User: Which surface of the target does this binder cover? The target is a predicted ArsR-family transcriptional regulator from Actinomycetes, and the binder is a 68-residue minibinder.

Target: MDALSAVAALHDPVRRALYDYVVAQGREVSRNEAAEAVGVQRTLAAFHLDKLVEAGLLEAGFKRLNERTGPGSGRPAKVYRRALGEVAVAVPPRDYRTLALVLAEVVDAVGAEEQAEAAARRVGERLARRAVEAKTGADASGAPDGGGADDAAAPEGGAGAGPDGGWGIAEVLRERGYEPYRDGDVLRLRNCPFHVLSEEHPLLVCSMNLALCQGLLRGLGEPEVEARSDPRPGECCVSFAPSKNKNY

Starting binder: SLEALIRRLAARPVLRRYARFLGRYLDRRRRYPNGGLTPGEQRSEDRWVMRLVARFARARAEREAARQ

Folding the sequences together gives this model.
Amino acid sequence: MDALSAVAALHDPVRRALYDYVVAQGREVSRNEAAEAVGVQRTLAAFHLDKLVEAGLLEAGFKRLNERTGPGSGRPAKVYRRALGEVAVAVPPRDYRTLALVLAEVVDAVGAEEQAEAAARRVGERLARRAVEAKTGADASGAPDGGGADDAAAPEGGAGAGPDGGWGIAEVLRERGYEPYRDGDVLRLRNCPFHVLSEEHPLLVCSMNLALCQGLLRGLGEPEVEARSDPRPGECCVSFAPSKNKNY
Amino acid sequence: SLEALIRRLAARPVLRRYARFLGRYLDRRRRYPNGGLTPGEQRSEDRWVMRLVARFARARAEREAARQ
């Protein structure tokens, strides 16, 4: 399957909404659930979900959704989940992955892990400051009535608590592709943006990722949140939790 | 055990980064012991992490020996 064709499958807004919903759940999702969530008819959802399977972006399976009912009460239903693997297109072509692997190999060979972590922390801090400046700077310098932008959709943007109770880091993580979600008082990450590199150099990449996330927190001024090394199969090795007091 | 593996890895400078990785993992486990896992699931996660680290530490030690 052609990578350009696979990415183009997400051009349709309904299909993209269905894809985003399925991926966000971190589990298998039925056609009926996805249709309801996006607000489309079940047959339209099935059409689009099956197109996403054809494109290699989702995988389909079958699962009995009514586990309690007796015989004959329900046939297994078709369910969908995120396909393994990655699809990317760059125009013109880029190969930053190969360069990153070469640099990781050098860091490993010379034992420069602490320097790599320090650099990652500085980069994370810079990225977070830039993200904050883009939001406030654009409002201040973009138009005399920057209040209009704040008033524009009165969407969820005004909710100070948000779903994460004021976890400003979640927005930055989302923009950077981590796919954060709440698990109690912990913010976990469904995706590691450095996934391919982490398969070759998992410990180095995870250490640098932790340092990068610590830098993000510093740049956001979030002393009440701590980034932690929390490796789990299939998820990013960093999670976030409320800071605990350390020994004084 | 995690502590024993950390000590073995830390004894060799070329493997110290793996000891640091496990140390961070152990520190997180001690400071946030629940995380929704049963004790058995927690032991299983610990074993998974230890096997992962040991695999890469062995490979690194073999590369270092080959340079000698």

Advisor: The binder's second and third helices, with the loop between them, cover a nonpolar patch formed by target Pro202, Leu203, Cys206 and Pro231. They also reach the target's acidic Asp108, Glu113 and Glu117, and a strand and loop carrying Arg228, Asp230 and Arg232. All structures here are modelled, and all binding effects are computed from them rather than measured.

User: Say whether R17K with W48L raises predicted binding.

Advisor: It doesn't; it lowers it sharply. In the starting design, binder Arg17 forms salt bridges with target Asp108 and Glu113, while binder Trp48 rests against target Pro231, Arg232 and Pro233. The mutant cannot be placed reliably, so its contacts are unknown. Leucine may cover that loop less well than a broad tryptophan ring, but either edit could be responsible. The starting design remains the current lead.

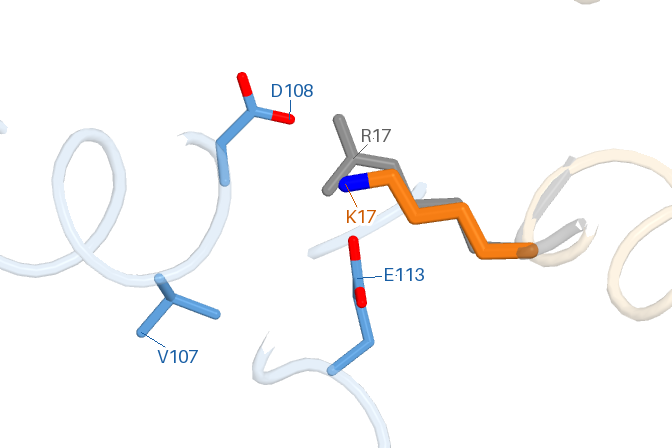
R17K laid onto the earlier design's pose near target Asp108 and Glu113, with the old side chain gray, the new one orange and target residues blue. Each close-up shows one of several predicted models, with close polar atoms joined by dashes; the text counts only contacts that most of the models share.

User: What's the verdict on R28N with R31A?

Advisor: Favourable: predicted binding improves. In helix 2, binder Arg28 pairs with target Asp230 but sits near target Arg228, and binder Arg31 pairs with target Glu226 but sits near target Lys246. The neutral Asn28 hydrogen-bonds to Asp230, and Ala31's backbone bonds to target Lys244. Binder Gly35 and Leu37 also engage target Arg232, although binder Tyr32 loses its bond to Glu226. Relief from crowded positive charges plausibly outweighs the lost salt bridges. Both edits enter the current lead.

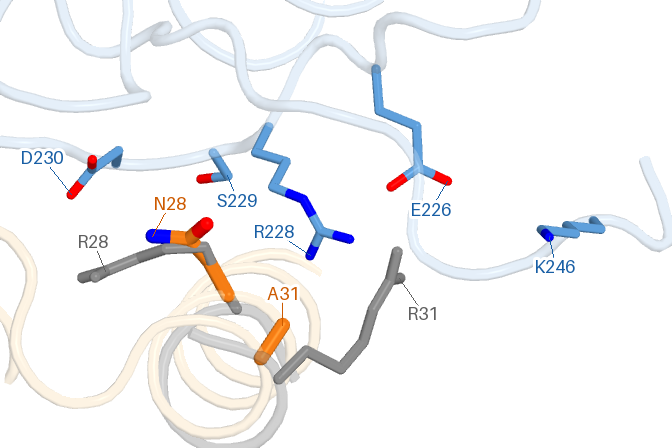
R28N and R31A beside target Glu226, Arg228, Asp230 and Lys246.

User: Is binding to the target worse or better with R17F and Y32F?

Advisor: Better, by a large predicted margin. Binder Phe17 gives up arginine's salt bridges and lies against target Glu113, Leu203 and Ser207. In the binder's loop, Phe32 meets target Val186, whereas tyrosine touches Arg228, Ala241 and Lys244 and bonds to Pro242's backbone. Binder Leu52 now reaches Leu203, and binder Arg60 pairs with target Asp108. Fuller burial of Leu203 is a likely benefit, though the edits' shares cannot be separated. Both are carried forward.

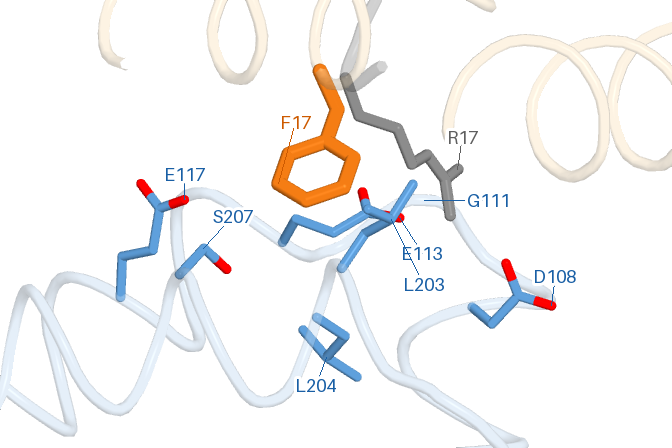
R17F among target Asp108, Glu113, Leu203 and Ser207.

User: Does the N28D mutant enhance binding to the target?

Advisor: No, predicted binding is essentially unaltered. Like asparagine, binder Asp28 touches target Arg228 and hydrogen-bonds to the backbone of Ser229, and its new charge yields no salt bridge. Binder Arg24 trades its pairing with target Glu117 for a bond to the backbone of target Ala227. Similar shape and contacts may explain the tie. The current lead keeps Asn28.

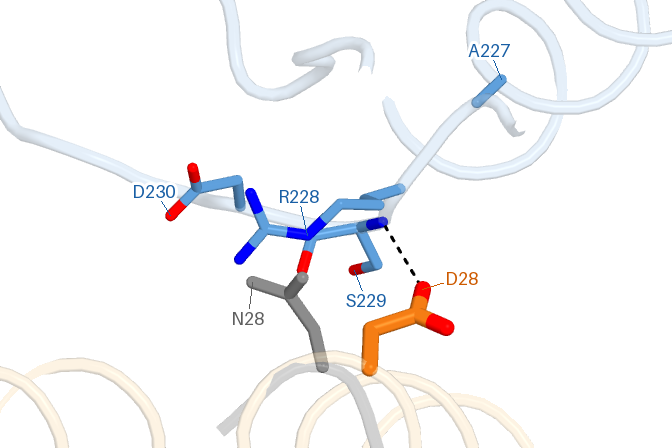
N28D alongside target Ala227, Arg228, Ser229 and Asp230.

User: Does F17Y with F56I improve binding?

Advisor: No, it makes predicted binding far worse. In the current lead, binder Phe17 and Phe56 both touch target Leu203, and Phe56, on helix 3, also covers target Pro202. No trustworthy arrangement emerges for the mutant. Tyrosine's hydroxyl might be costly to bury, or branched isoleucine might fit poorly where a flat ring sits. Neither edit is kept.

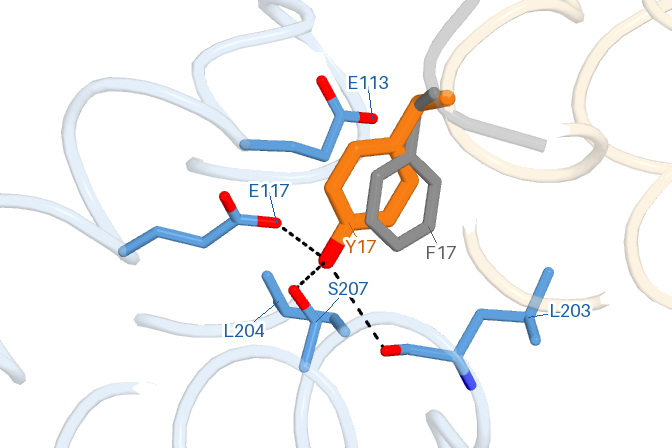
F17Y near target Glu113, Leu203 and Ser207.

User: Does F17S with G35D weaken binding?

Advisor: Yes, it does, and the computed loss is large. Binder Ser17 still touches target Glu113 but lacks the ring's reach to Leu203 and Ser207. In the binder's loop, Asp35 replaces glycine's backbone bond to target Arg232 with a salt bridge to Arg228, close to the like-charged Asp230. Binder Phe32 adds contact with target Lys244. Lost nonpolar coverage is a reasonable suspect, though this pair doesn't isolate it. The current lead stands.

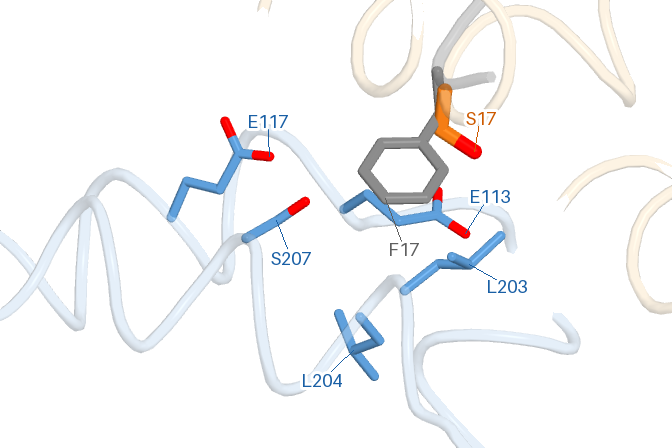
F17S with target Glu113, Leu203 and Ser207.

User: Say whether Y25R raises binding.

Advisor: It doesn't; predicted binding falls steeply. Binder Tyr25, on helix 2, lies against target Pro231, and the arginine mutant has no dependable placement. Aromatic faces suit proline rings, so a flexible, charged side chain probably removes a useful support. Tyr25 stays.

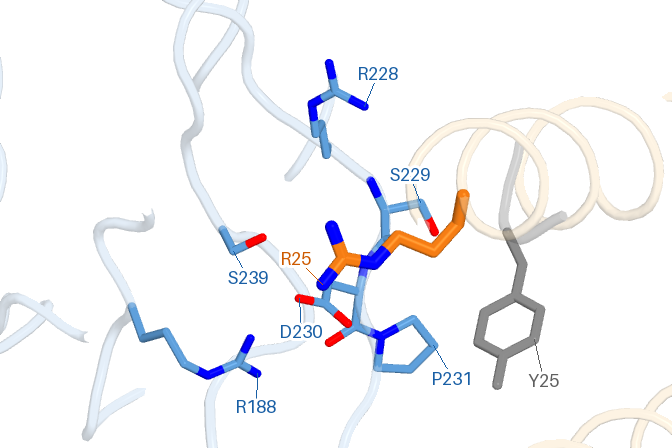
Y25R laid onto the earlier design's pose near target Arg228, Asp230 and Pro231.

User: What's the verdict on R20Y with F56K?

Advisor: Unfavourable, with much weaker predicted binding. Binder Arg20, on helix 2, forms salt bridges with target Glu114 and Glu117, which tyrosine cannot do. Binder Lys56 meanwhile introduces a charge where phenylalanine covers target Pro202 and Leu203. The mutant's position is too uncertain to show which change matters, and both are dropped.

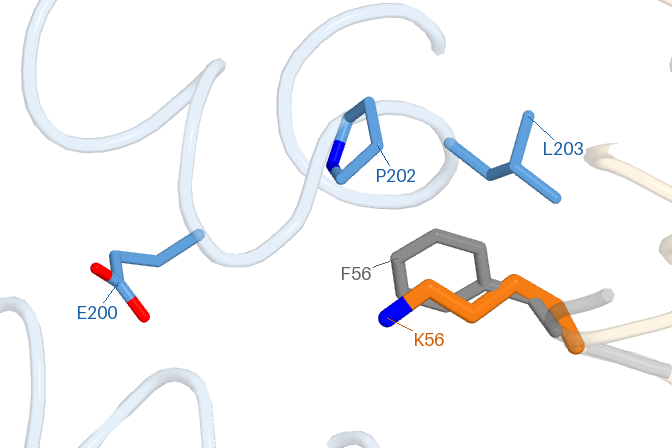
F56K beside target Glu200, Pro202 and Leu203.

User: Is binding worse or better with E45N?

Advisor: Better, the prediction says. Binder Glu45, on helix 3, holds a negative charge near target Asp230. Asparagine removes that charge and hydrogen-bonds to the backbone of target Pro231. The gain belongs to this single edit and probably reflects less repulsion, the new bond, or both. Asn45 joins the current lead.

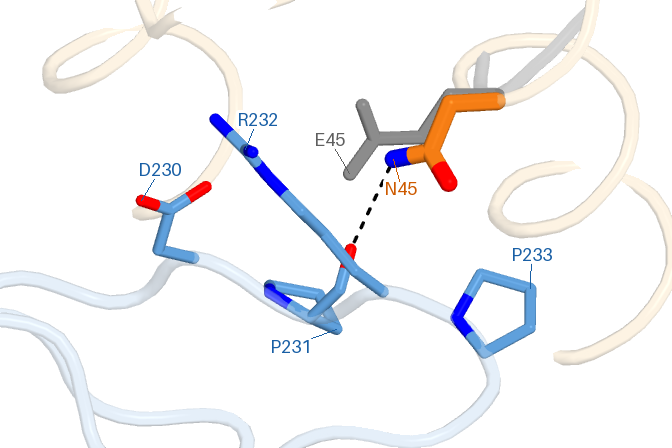
E45N next to target Asp230, Pro231 and Arg232.

User: Does the mutant with F32V and R63K enhance binding?

Advisor: No, computed binding is about the same. In the current lead, binder Phe32 nestles against target Val186, Arg228 and Ala241, which the smaller valine only grazes. On helix 3, binder Lys63 preserves arginine's salt bridge to target Asp108. The ring's contacts seem to add little, unless the edits offset each other. Neither is adopted.

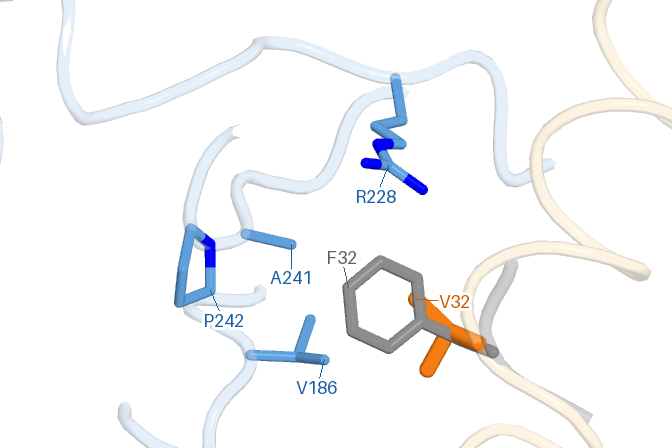
F32V near target Val186, Arg228 and Ala241.

User: Does F17K with R60N improve binding?

Advisor: No, it is expected to make binding worse. Binder Lys17 gains salt bridges to target Asp108 and Glu113 but leaves Leu203 and Ser207. Binder Asn60 only brushes Asp108, losing arginine's bridges to both acids. Binder Phe21 picks up target Pro231, apparently without making up the difference. Either edit could contribute, and the current lead is unchanged.

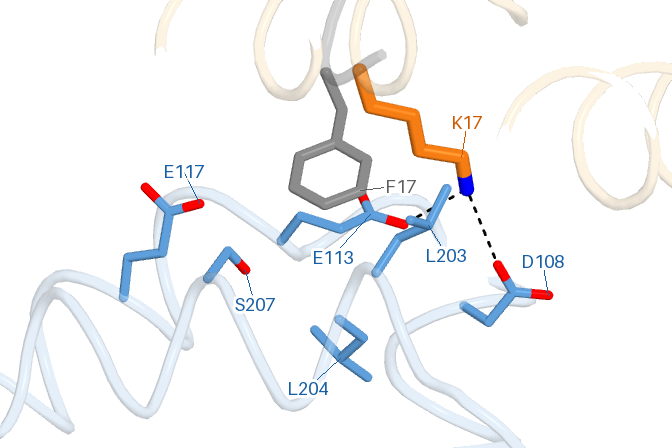
F17K among target Asp108, Glu113, Leu203 and Ser207.

User: Does F17K weaken binding when paired with F32V?

Advisor: Yes, it is predicted to. Binder Lys17 again exchanges contact with target Leu203 and Ser207 for salt bridges, and binder Val32 retains only target Arg228. Binder Phe56 loses Leu203 and binder Arg60 loses its bonds to target Asp108, although binder Phe21 and Asn28 gain contacts. Because F32V appears tolerated alongside R63K, losing Phe17 is the likelier cause. Both phenylalanines stay.

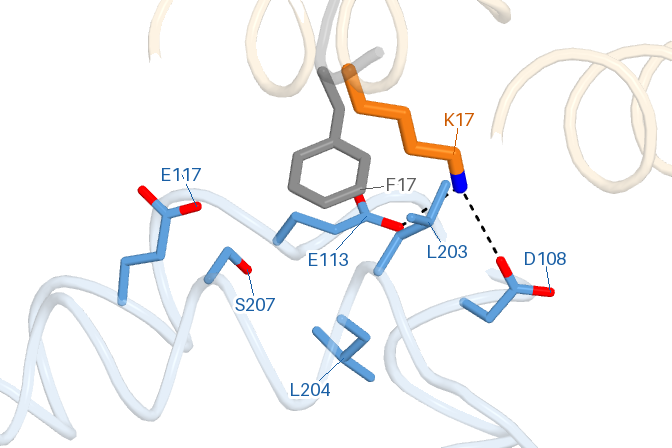
F17K shown with target Asp108, Glu113, Glu117 and Leu203.

User: Say whether T38S with F56K raises binding.

Advisor: It doesn't; predicted binding is flat. Binder loop position 38 makes no lasting target contact as threonine or serine. Binder Lys56 keeps phenylalanine's contact with target Pro202 and Leu203, presumably through its carbon chain, and bonds to the backbone of target Glu200. This points toward R20Y as the trouble in the earlier F56K pair, though that mutant also lacks Asn45. The current lead holds.

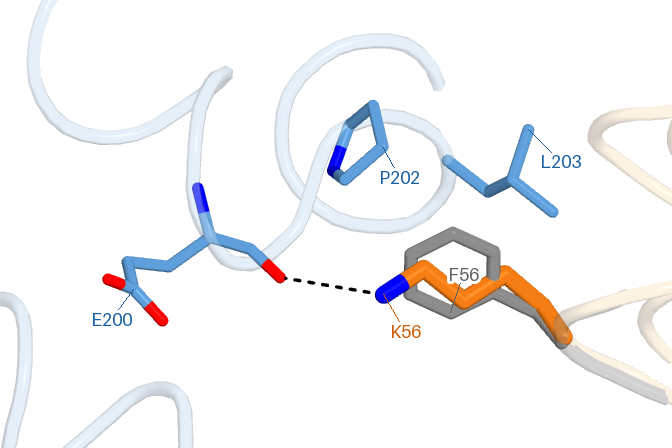
F56K with target Glu200, Pro202 and Leu203.

User: What's the verdict on F21G?

Advisor: Unfavourable, with far weaker modelled binding. Binder Phe21 sits against target Leu203 and Cys206, and the glycine mutant finds no convincing bound position. Glycine removes the whole side chain and tends to loosen helices, so both the interface and helix 2 may suffer. Phe21 is retained.

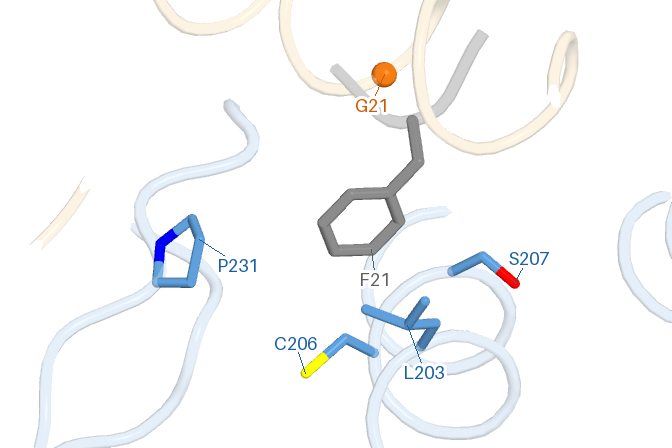
F21G laid onto the earlier design's pose near target Leu203, Cys206 and Pro231.

User: Is binding worse or better with G35D alone?

Advisor: Neither; it is predicted to be about unchanged. Binder Gly35 bonds through its backbone to target Arg188 and Arg232. Aspartate keeps the Arg232 bond and forms salt bridges with both arginines, but approaches target Asp230, so attraction and repulsion may cancel. This suggests that F17S drives the loss in the earlier pair, although Asp35 has different partners there. Gly35 stays.

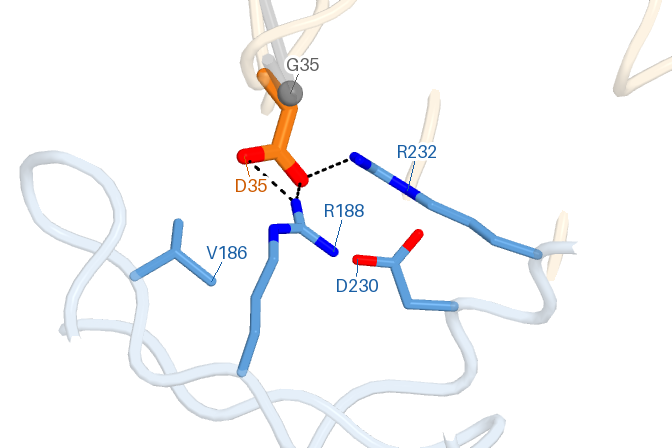
G35D beside target Arg188, Asp230 and Arg232.

User: Which design comes out best overall?

Advisor: The one carrying R17F, R28N, R31A, Y32F and E45N. It is predicted to bind far better than the start, and its interface is modelled with confidence.

Final binder: SLEALIRRLAARPVLRFYARFLGRYLDNRRAFPNGGLTPGEQRSNDRWVMRLVARFARARAEREAARQ

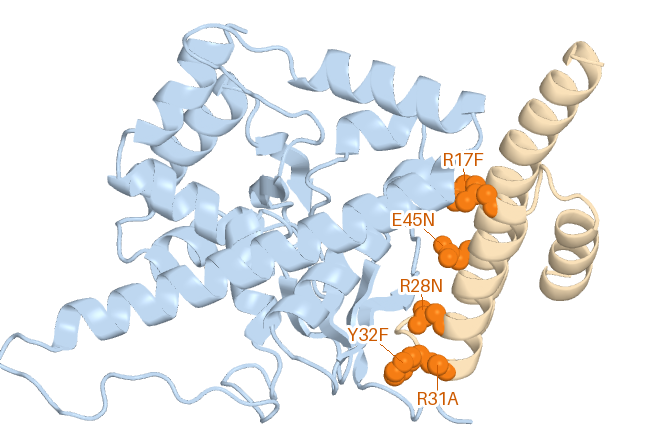
The whole final complex, with the target pale blue, the binder pale orange and side chains that differ from the start as orange spheres.

User: What does this target want from a binder?

Advisor: The predictions favor nonpolar coverage of target Leu203 and Pro231, with phenylalanines at binder positions 17 and 21 and tyrosine at 25. Single edits support Phe21 and Tyr25, while several paired edits support Phe17. Binder Trp48 against the proline-rich loop and Arg20 facing target Glu114 and Glu117 also look worth keeping, on less direct evidence.

Near target Asp230, the predictions favor a neutral hydrogen-bonding asparagine at binder position 45. They also favor, as a pair, a short polar side chain at 28 and alanine at 31. Binder positions 32, 35, 38, 56 and 63 appear to allow some variation.

They argue against replacing the central rings with small or charged residues, placing glutamate at binder position 45, or crowding arginines against the target's basic residues. Extra salt bridges appear to be a poor trade for a ring that covers the nonpolar patch.